Scientist: The target is TusB, a sulfurtransferase complex subunit from Buchnera aphidicola: MLHTLMQSPFKTDMTSLLHFLKPADDFLALQDGVLVSFKKNFFLKLLLTSNANLYVLDADLKARGLINKASDSFLKITYKDFISLTKINKIQMNW

The starting binder is a nanobody, numbered sequentially rather than by an antibody scheme: QVQLVESGGGSVQAGGSLRLSCAASGQTISRYAMGWFRQAPGKEREGVAALTAKGAISYYADSVKGRFTVSLDNAKNTVYLQMNSLKPEDTALYYCAAGAGNKGLIKEPSDVDYWGQGTQVTVSA

Predicted complex (target, then binder):
């Protein structure tokens, strides 16, 4: 399953997101959701313990001047890579 | 806890092709970031090609891009490296590699948790 976060984790029901996020699910932060990828973010430890695959859209980090703030635990990906994630995941949940 | 066994190495003339296989046992490899590394005599081990978990995204070193293709066969628990248009500088010992945990992509030797024993590829001029 692919989970996408498009809005700030502080404006999102992260408790529900973390409950539905299963091992081997793909999690992609994009738009304002990229804030969840920050090195000192409260949600980061919880996301890491989920054993989901963690991705962040590089273009959205760049657009916000935030490249250096993202944790190395998130793989920075292109829009082409985002399309590849949608192809391998038949079910997508938007947050 | 995964064991990796490479095969398919050998000698070939420049311009030729080889396909390397990496059979895994002990664990299902779709949960791992997988990759191929190589080491020529007297050089450091370098990343060649990599796949994110489930084979969703591939990465290639600039020196092999367009010539090499990495792929995953979940049914056979096997990773492949198709090598086309081989050059003498591709001569090396090739290693299959796996990264556990939240390793998105294994680009460097320090990202690797499990190594295969290696298979030799020799490309003559």
């Amino acid at each position: 399953m692919l989970h996408t976060l498009m809005q700030s984790p502080f404006k999102t029901d992260m408790t529900s997101l973390l409950h539905f996020l299963k091992p081997a699910d793909d999690f992609l932060a994009l738009q304002d959701g990229v804030l969840v990828s920050f090195k000192k973010n409260f949600f980061l430890k919880l996301l890491l313990t989920s054993n989901a695959n963690l991705y962040v859209l590089d273009a959205d980090l760049k657009a916000r001047g935030l490249i250096n703030k993202a944790s190395d635990s998130f793989l920075k990906i292109t829009y082409k890579d985002f399309i590849s994630l949608t192809k391998i995941n038949k079910i997508q949940m938007n947050w | 806890q995964v064991q990796l066994v490479e095969s398919g190495g050998g000698s070939v003339q420049a311009g030729g092709s080889l396909r390397l296989s990496c059979a895994a046992s002990g664990q299902t490899i779709s949960r791992y970031a997988m990759g191929w590394f190589r080491q020529a005599p007297g050089k450091e081990r370098e990343g060649v090609a990599a796949l994110t978990a489930k084979g969703a995204i591939s990465y290639y070193a600039d020196s092999v891009k367009g010539r090499f293709t990495v792929s995953l066969d979940n049914a056979k628990n096997t990773v492949y490296l198709q090598m086309n248009s081989l050059k003498p500088e591709d001569t090396a010992l090739y290693y299959c590699a796996a990264g556990a945990g939240n390793k998105g992509l294994i680009k460097e030797p320090s990202d690797v948790d499990y190594w295969g024993q290696g298979t030799q590829v020799t490309v003559s001029a």

Where do they meet?

Colleague: Around the target's strand residues D26, N53, Y55, L75 and I77, the helical stretch from D81 to I88, and loops bearing A24 and N51. The binder reaches this surface with CDR2 and CDR3. Every structure and binding outcome here is a computed prediction, not a measurement.

Scientist: Take T52S in the binder's CDR2, where threonine grazes the target's Y55 and L75.

Colleague: It scores level with the start, which stays in place. Serine grazes only Y55, and binder N102 loses its contact with target L48. Neither that contact nor the threonine's methyl group seems essential.

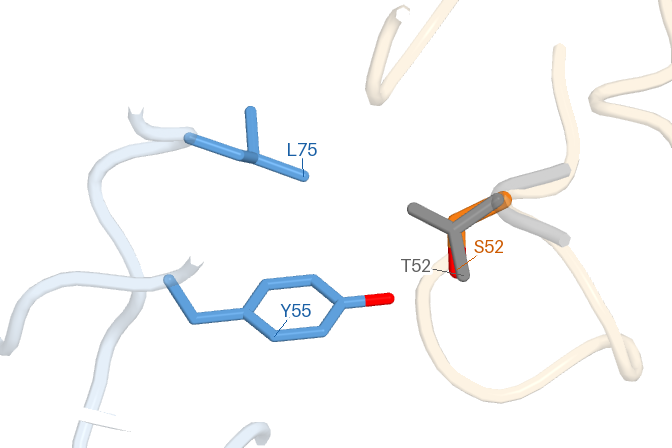
T52S near target Y55 and L75, with the old side chain gray, the new one orange and target residues blue. Each close-up shows one of several predicted models, with close polar atoms joined by dashes; the text follows the consensus of the predictions, so the two can differ.

Scientist: What about R31N+I57V+N102R? R31, in CDR1, has no steady contact, I57 in CDR2 packs against target Y55 and D81, and N102 in CDR3 meets target L48.

Colleague: Predicted affinity decreases sharply, and no reliable pose emerges. Valine may leave a gap at 57, but the three effects cannot be separated.

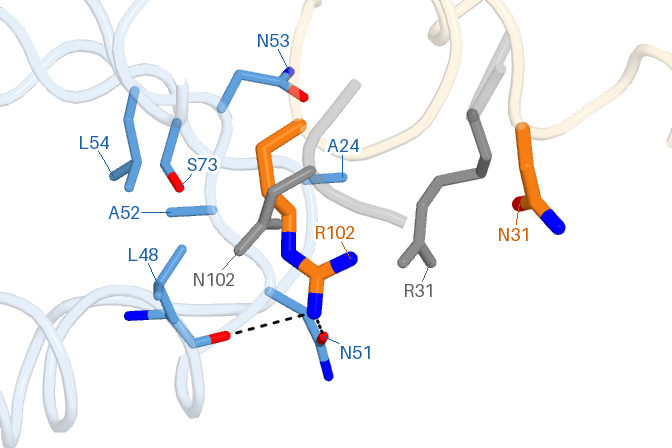
N102R and R31N with target A24, L48, N51 and N53.

Scientist: And I57F+G104S+L105F? Besides I57, this changes two CDR3 residues: G104 brushes target L75, and L105 rests against it.

Colleague: The modelled interaction gets weaker, and the binder's placement is uncertain. Two aromatic rings may fit poorly where aliphatic side chains sit.

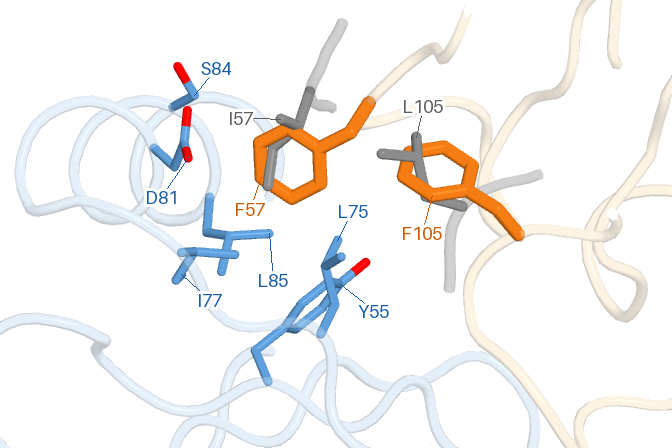
I57F and L105F with target Y55, L75, I77 and D81.

Scientist: A53S+I57S+L105I changes I57 and L105 too, along with CDR2's A53, which lightly touches target N53.

Colleague: It scores below the start, without a dependable pose. Serine gives up hydrophobic surface at 57 and isoleucine branches differently at 105, so either could loosen the packing.

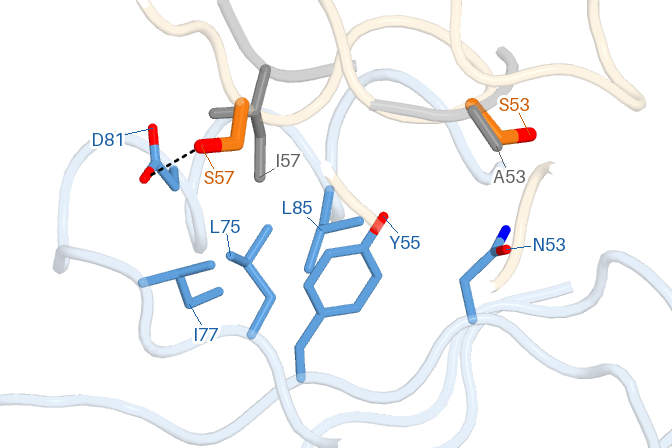
I57S and A53S with target N53, Y55, L75 and D81.

Scientist: How does K54R+G104L+K107N fare? K54, in CDR2, forms a salt bridge with target D26, hydrogen-bonds to the A24 backbone and lies against I88. G104 skims target L75, and K107 in CDR3 makes no lasting contact.

Colleague: The modelled interaction gets much weaker, with no settled pose. Arginine keeps the charge, but its broad tip may not fit lysine's place. Leucine could also crowd position 104.

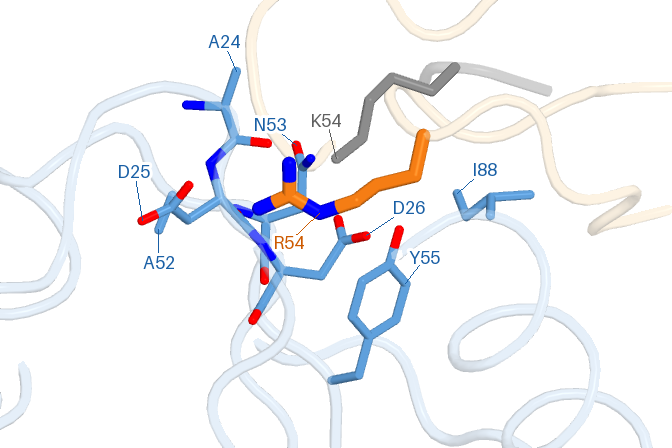
K54R laid onto the earlier design's pose, near target A24, D26 and I88.

Scientist: What does N102P do alone, replacing the asparagine against target L48?

Colleague: It scores far below the start and cannot be placed reliably. T52S loses the L48 contact at no cost, so I suspect the loop's shape: proline restricts the backbone and removes its amide hydrogen.

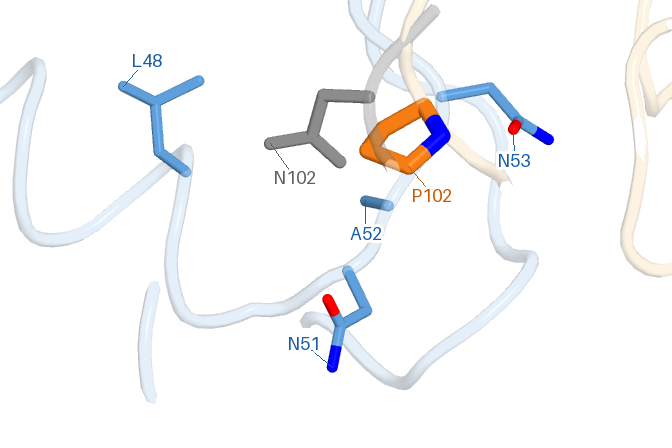
N102P laid onto the earlier design's pose, near target L48 and N51.

Scientist: Then R31P+I57G+N102S? R31 has no regular partner, I57 sits on target Y55 and D81, and N102 on L48.

Colleague: There is a large decrease in predicted affinity, and the pose is unresolved. Glycine removes all side-chain packing at 57, though the other substitutions may contribute.

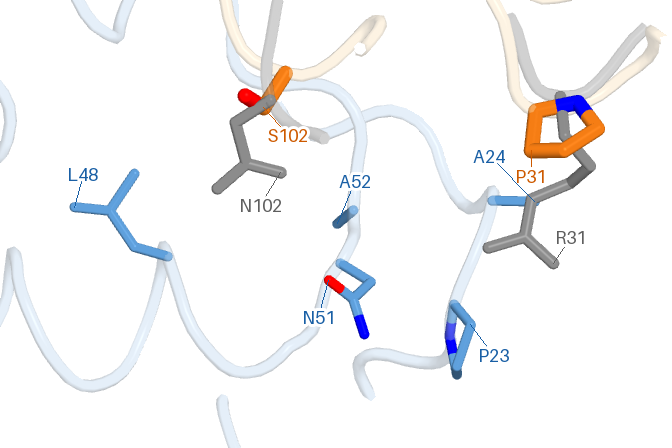
N102S and R31P laid onto the earlier design's pose, near target A24, L48 and N51.

Scientist: Consider T52S+A100P+G101F. T52 grazes target Y55 and L75, while A100 and G101 in CDR3 have no steady contacts.

Colleague: Predicted affinity increases, making this the best design so far. F101 packs against target N51, and binder I57 gains target L75 and I77. Binder A56 loses its packing on I88, and N102 on L48. P100 makes no steady contact but may stiffen the loop. Since T52S alone is neutral, the CDR3 pair probably matters most.

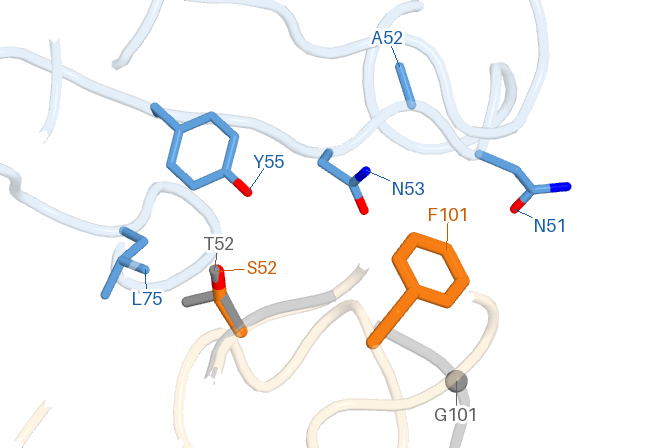
G101F and T52S near target N51, N53, Y55 and L75, with the old binder laid onto the new pose.

Scientist: On that background, what about A53L+K54R+A56V in CDR2? A53 brushes target N53 and Y55, K54 holds A24, D26 and I88, and A56 skims Y55, S84, L85 and I88.

Colleague: It scores well below the best design so far, with no trustworthy pose. All three side chains grow, which may overfill a close-fitting surface.

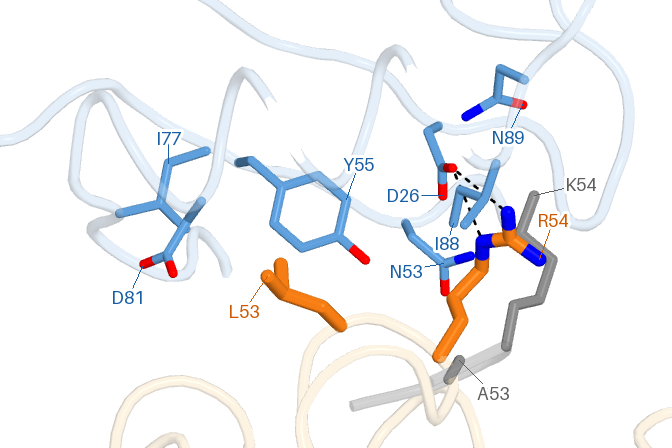
K54R and A53L with target D26, N53, Y55 and I88.

Scientist: And K54L alone, at the lysine linking target A24, D26 and I88?

Colleague: Predicted affinity decreases steeply, and no clear pose remains. Leucine can make neither the salt bridge nor the hydrogen bond. Both arginine mutants also fare badly, so lysine's shape may count alongside its charge, although they carry other substitutions.

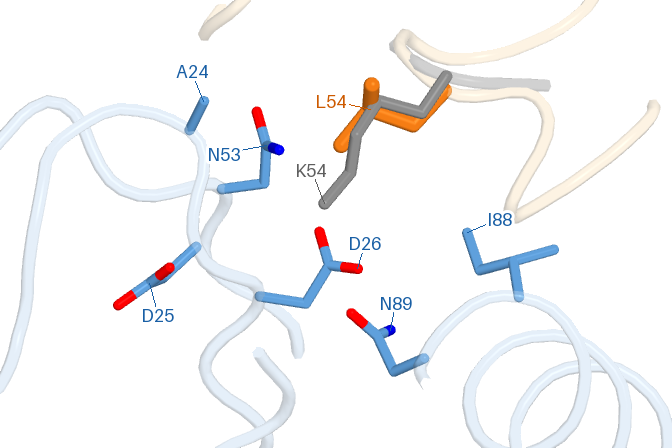
K54L laid onto the earlier design's pose, near target A24, D26 and I88.

Scientist: G99A changes a CDR3 glycine with no lasting target contact. What happens?

Colleague: The modelled interaction gets stronger, and this becomes the best design so far. A99 has no steady contact either, but binder R31 now packs against target A24 and hydrogen-bonds to the N51 backbone. The effect looks indirect: alanine may restrain CDR3 and help position CDR1.

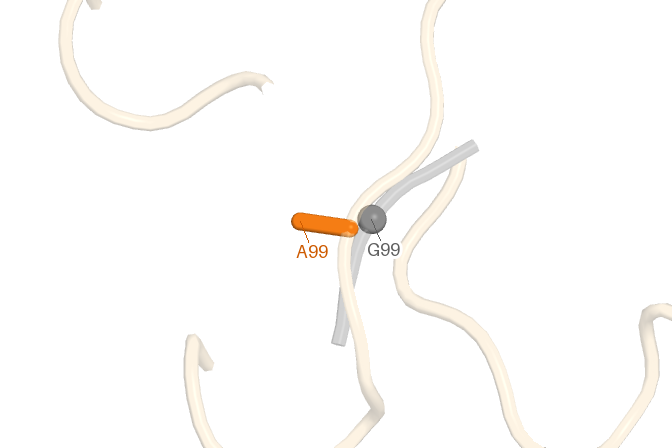
G99A, with no target residue close enough to be drawn.

Scientist: How about R31Y+S52A+F101Y? R31 has those A24 and N51 contacts, S52 grazes target Y55 and L75, and F101 leans on N51.

Colleague: This mutant scores far below the G99A design. Y101 adds a hydrogen bond to target N51, and binder A56 gains packing on S84 and I88. Y31 keeps A24 but lacks arginine's hydrogen bond, A52 grazes only Y55, and binder I57 loses I77. The losses may outweigh the gains, though the contacts hardly explain so large a drop.

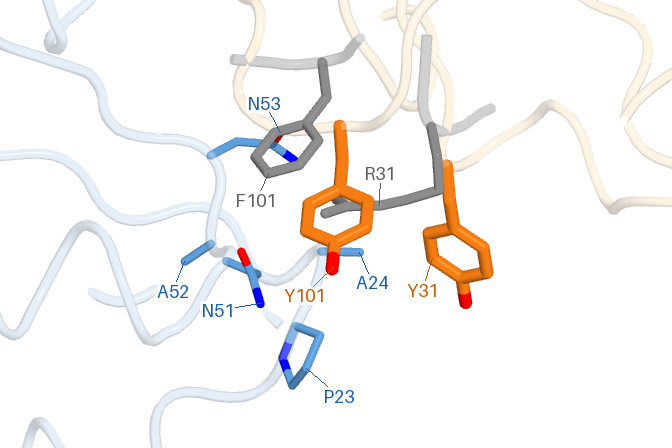
F101Y and R31Y with target A24, N51 and N53.

Scientist: Take S52G+I57L+G104L. S52 and G104 touch the target only lightly, while I57 packs against its L75, I77 and D81.

Colleague: The modelled interaction gets far weaker, and the pose is uncertain. Leucine is as hydrophobic as isoleucine, so shape may be the trouble at 57. Added flexibility at 52 or bulk at 104 could equally be responsible.

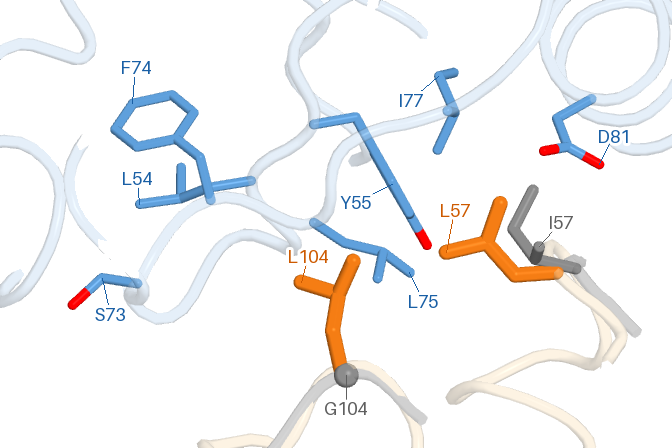
I57L and G104L laid onto the earlier design's pose, near target Y55, L75, I77 and D81.

Scientist: And A53S+F101M+G104H? A53 brushes target N53 and Y55, F101 rests on N51, and G104 skims L75.

Colleague: Predicted affinity decreases greatly. Yet S53 hydrogen-bonds to target N53, M101 meets A24, and H104 packs against N53, L54 and L75 while bonding to the S73 backbone. Binder R31 loses its bond to N51. Perhaps the loops are pushed out of position, but the contacts leave the result largely unexplained.

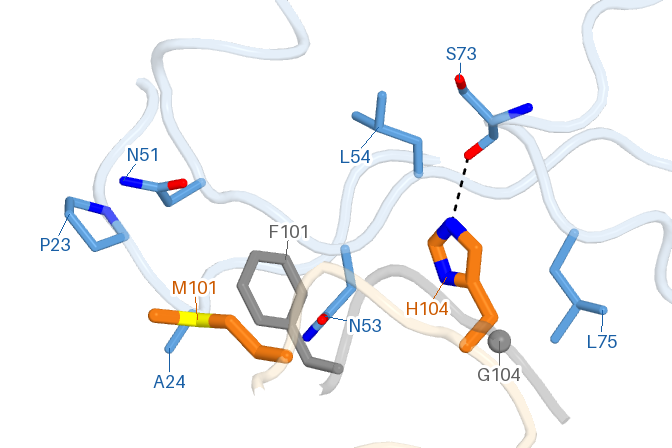
G104H and F101M with target A24, N51, N53, S73 and L75.

Scientist: What about S30D+A53P+Y59W? S30 in CDR1 and Y59 in CDR2 have no steady contacts, and A53 just reaches target N53 and Y55.

Colleague: It scores above the G99A design and takes over as the best design so far. D30 packs against target A24, and its backbone hydrogen-bonds to N53. P53 also lies against N53, while W59 makes no steady contact. Binder S52 now packs against and hydrogen-bonds to target Y55. At target N51, R31 trades its backbone bond for packing, and F101 loses its hold. Proline may preshape CDR2, but no substitution is isolated.

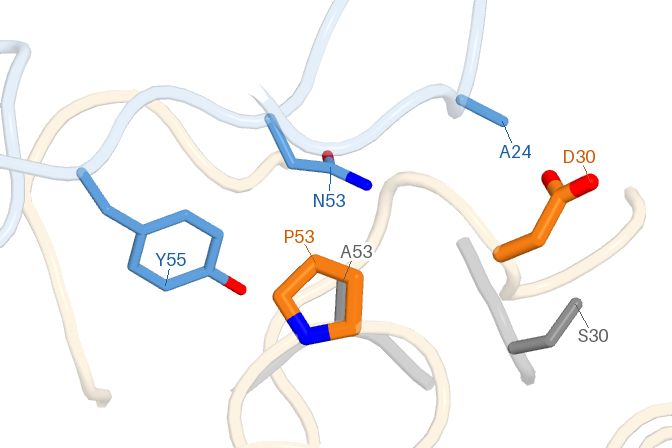
A53P and S30D with target A24, N53 and Y55.

Scientist: And K103R, at a CDR3 lysine that grazes target D72?

Colleague: Predicted affinity is essentially unchanged, so lysine stays. Arginine also just grazes D72, suggesting that either positive side chain serves at this edge.

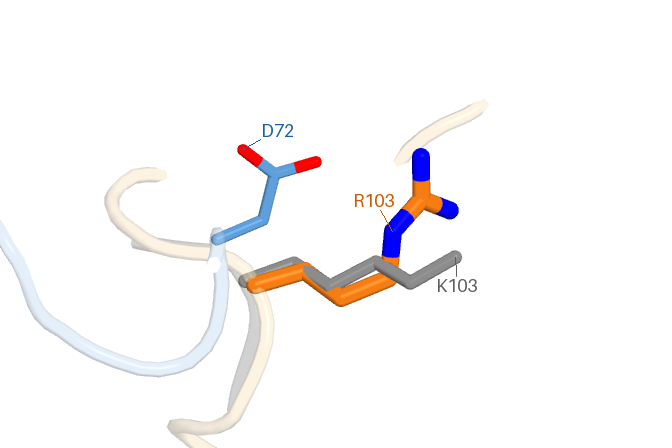
K103R beside target D72.

Scientist: Which design is best overall?

Colleague: The one carrying S30D+T52S+A53P+Y59W+G99A+A100P+G101F: QVQLVESGGGSVQAGGSLRLSCAASGQTIDRYAMGWFRQAPGKEREGVAALSPKGAISWYADSVKGRFTVSLDNAKNTVYLQMNSLKPEDTALYYCAAAPFNKGLIKEPSDVDYWGQGTQVTVSA

It scores far above the start, with a confidently predicted interface. In this final model, binder R31 hydrogen-bonds to target N51, A56 packs against L85 and I88, and F101 lies against N53, Y55 and L75.

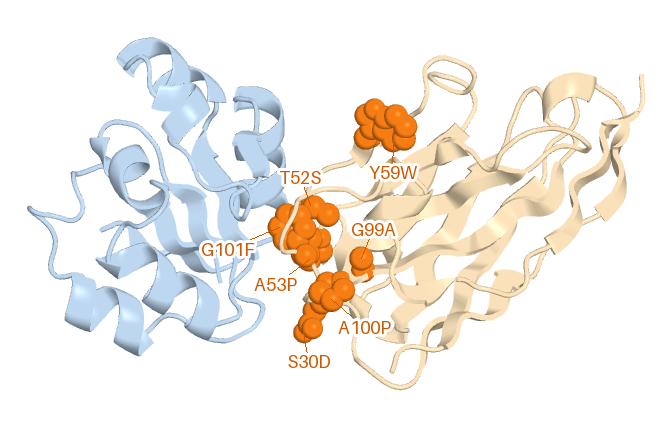
The final complex, with the target pale blue, the binder pale orange and side chains that differ from the start as orange spheres.

Scientist: So what does this target want from a binder?

Colleague: The predictions favor lysine at binder position 54, pairing with target D26 and the A24 backbone. They favor hydrophobic cover for the target's Y55, L75 and I77 patch, supplied by I57, F101 and L105. Every mutant replacing I57 scores lower, though each carries other substitutions.

Around that core, they favor compact CDR2 residues: S52 bonding to target Y55, P53 against N53, and A56 against the helix. In CDR1, D30 and R31 engage the target's A24, N51 and N53. Alanine at 99 helps without steady contact, probably by shaping CDR3, and proline at 100 may do likewise.

They disfavor leucine at 54 and proline at 102. With less certainty, they also disfavor arginine at 54 and any side chain replacing G104, where added contacts do not bring a stronger modelled interaction.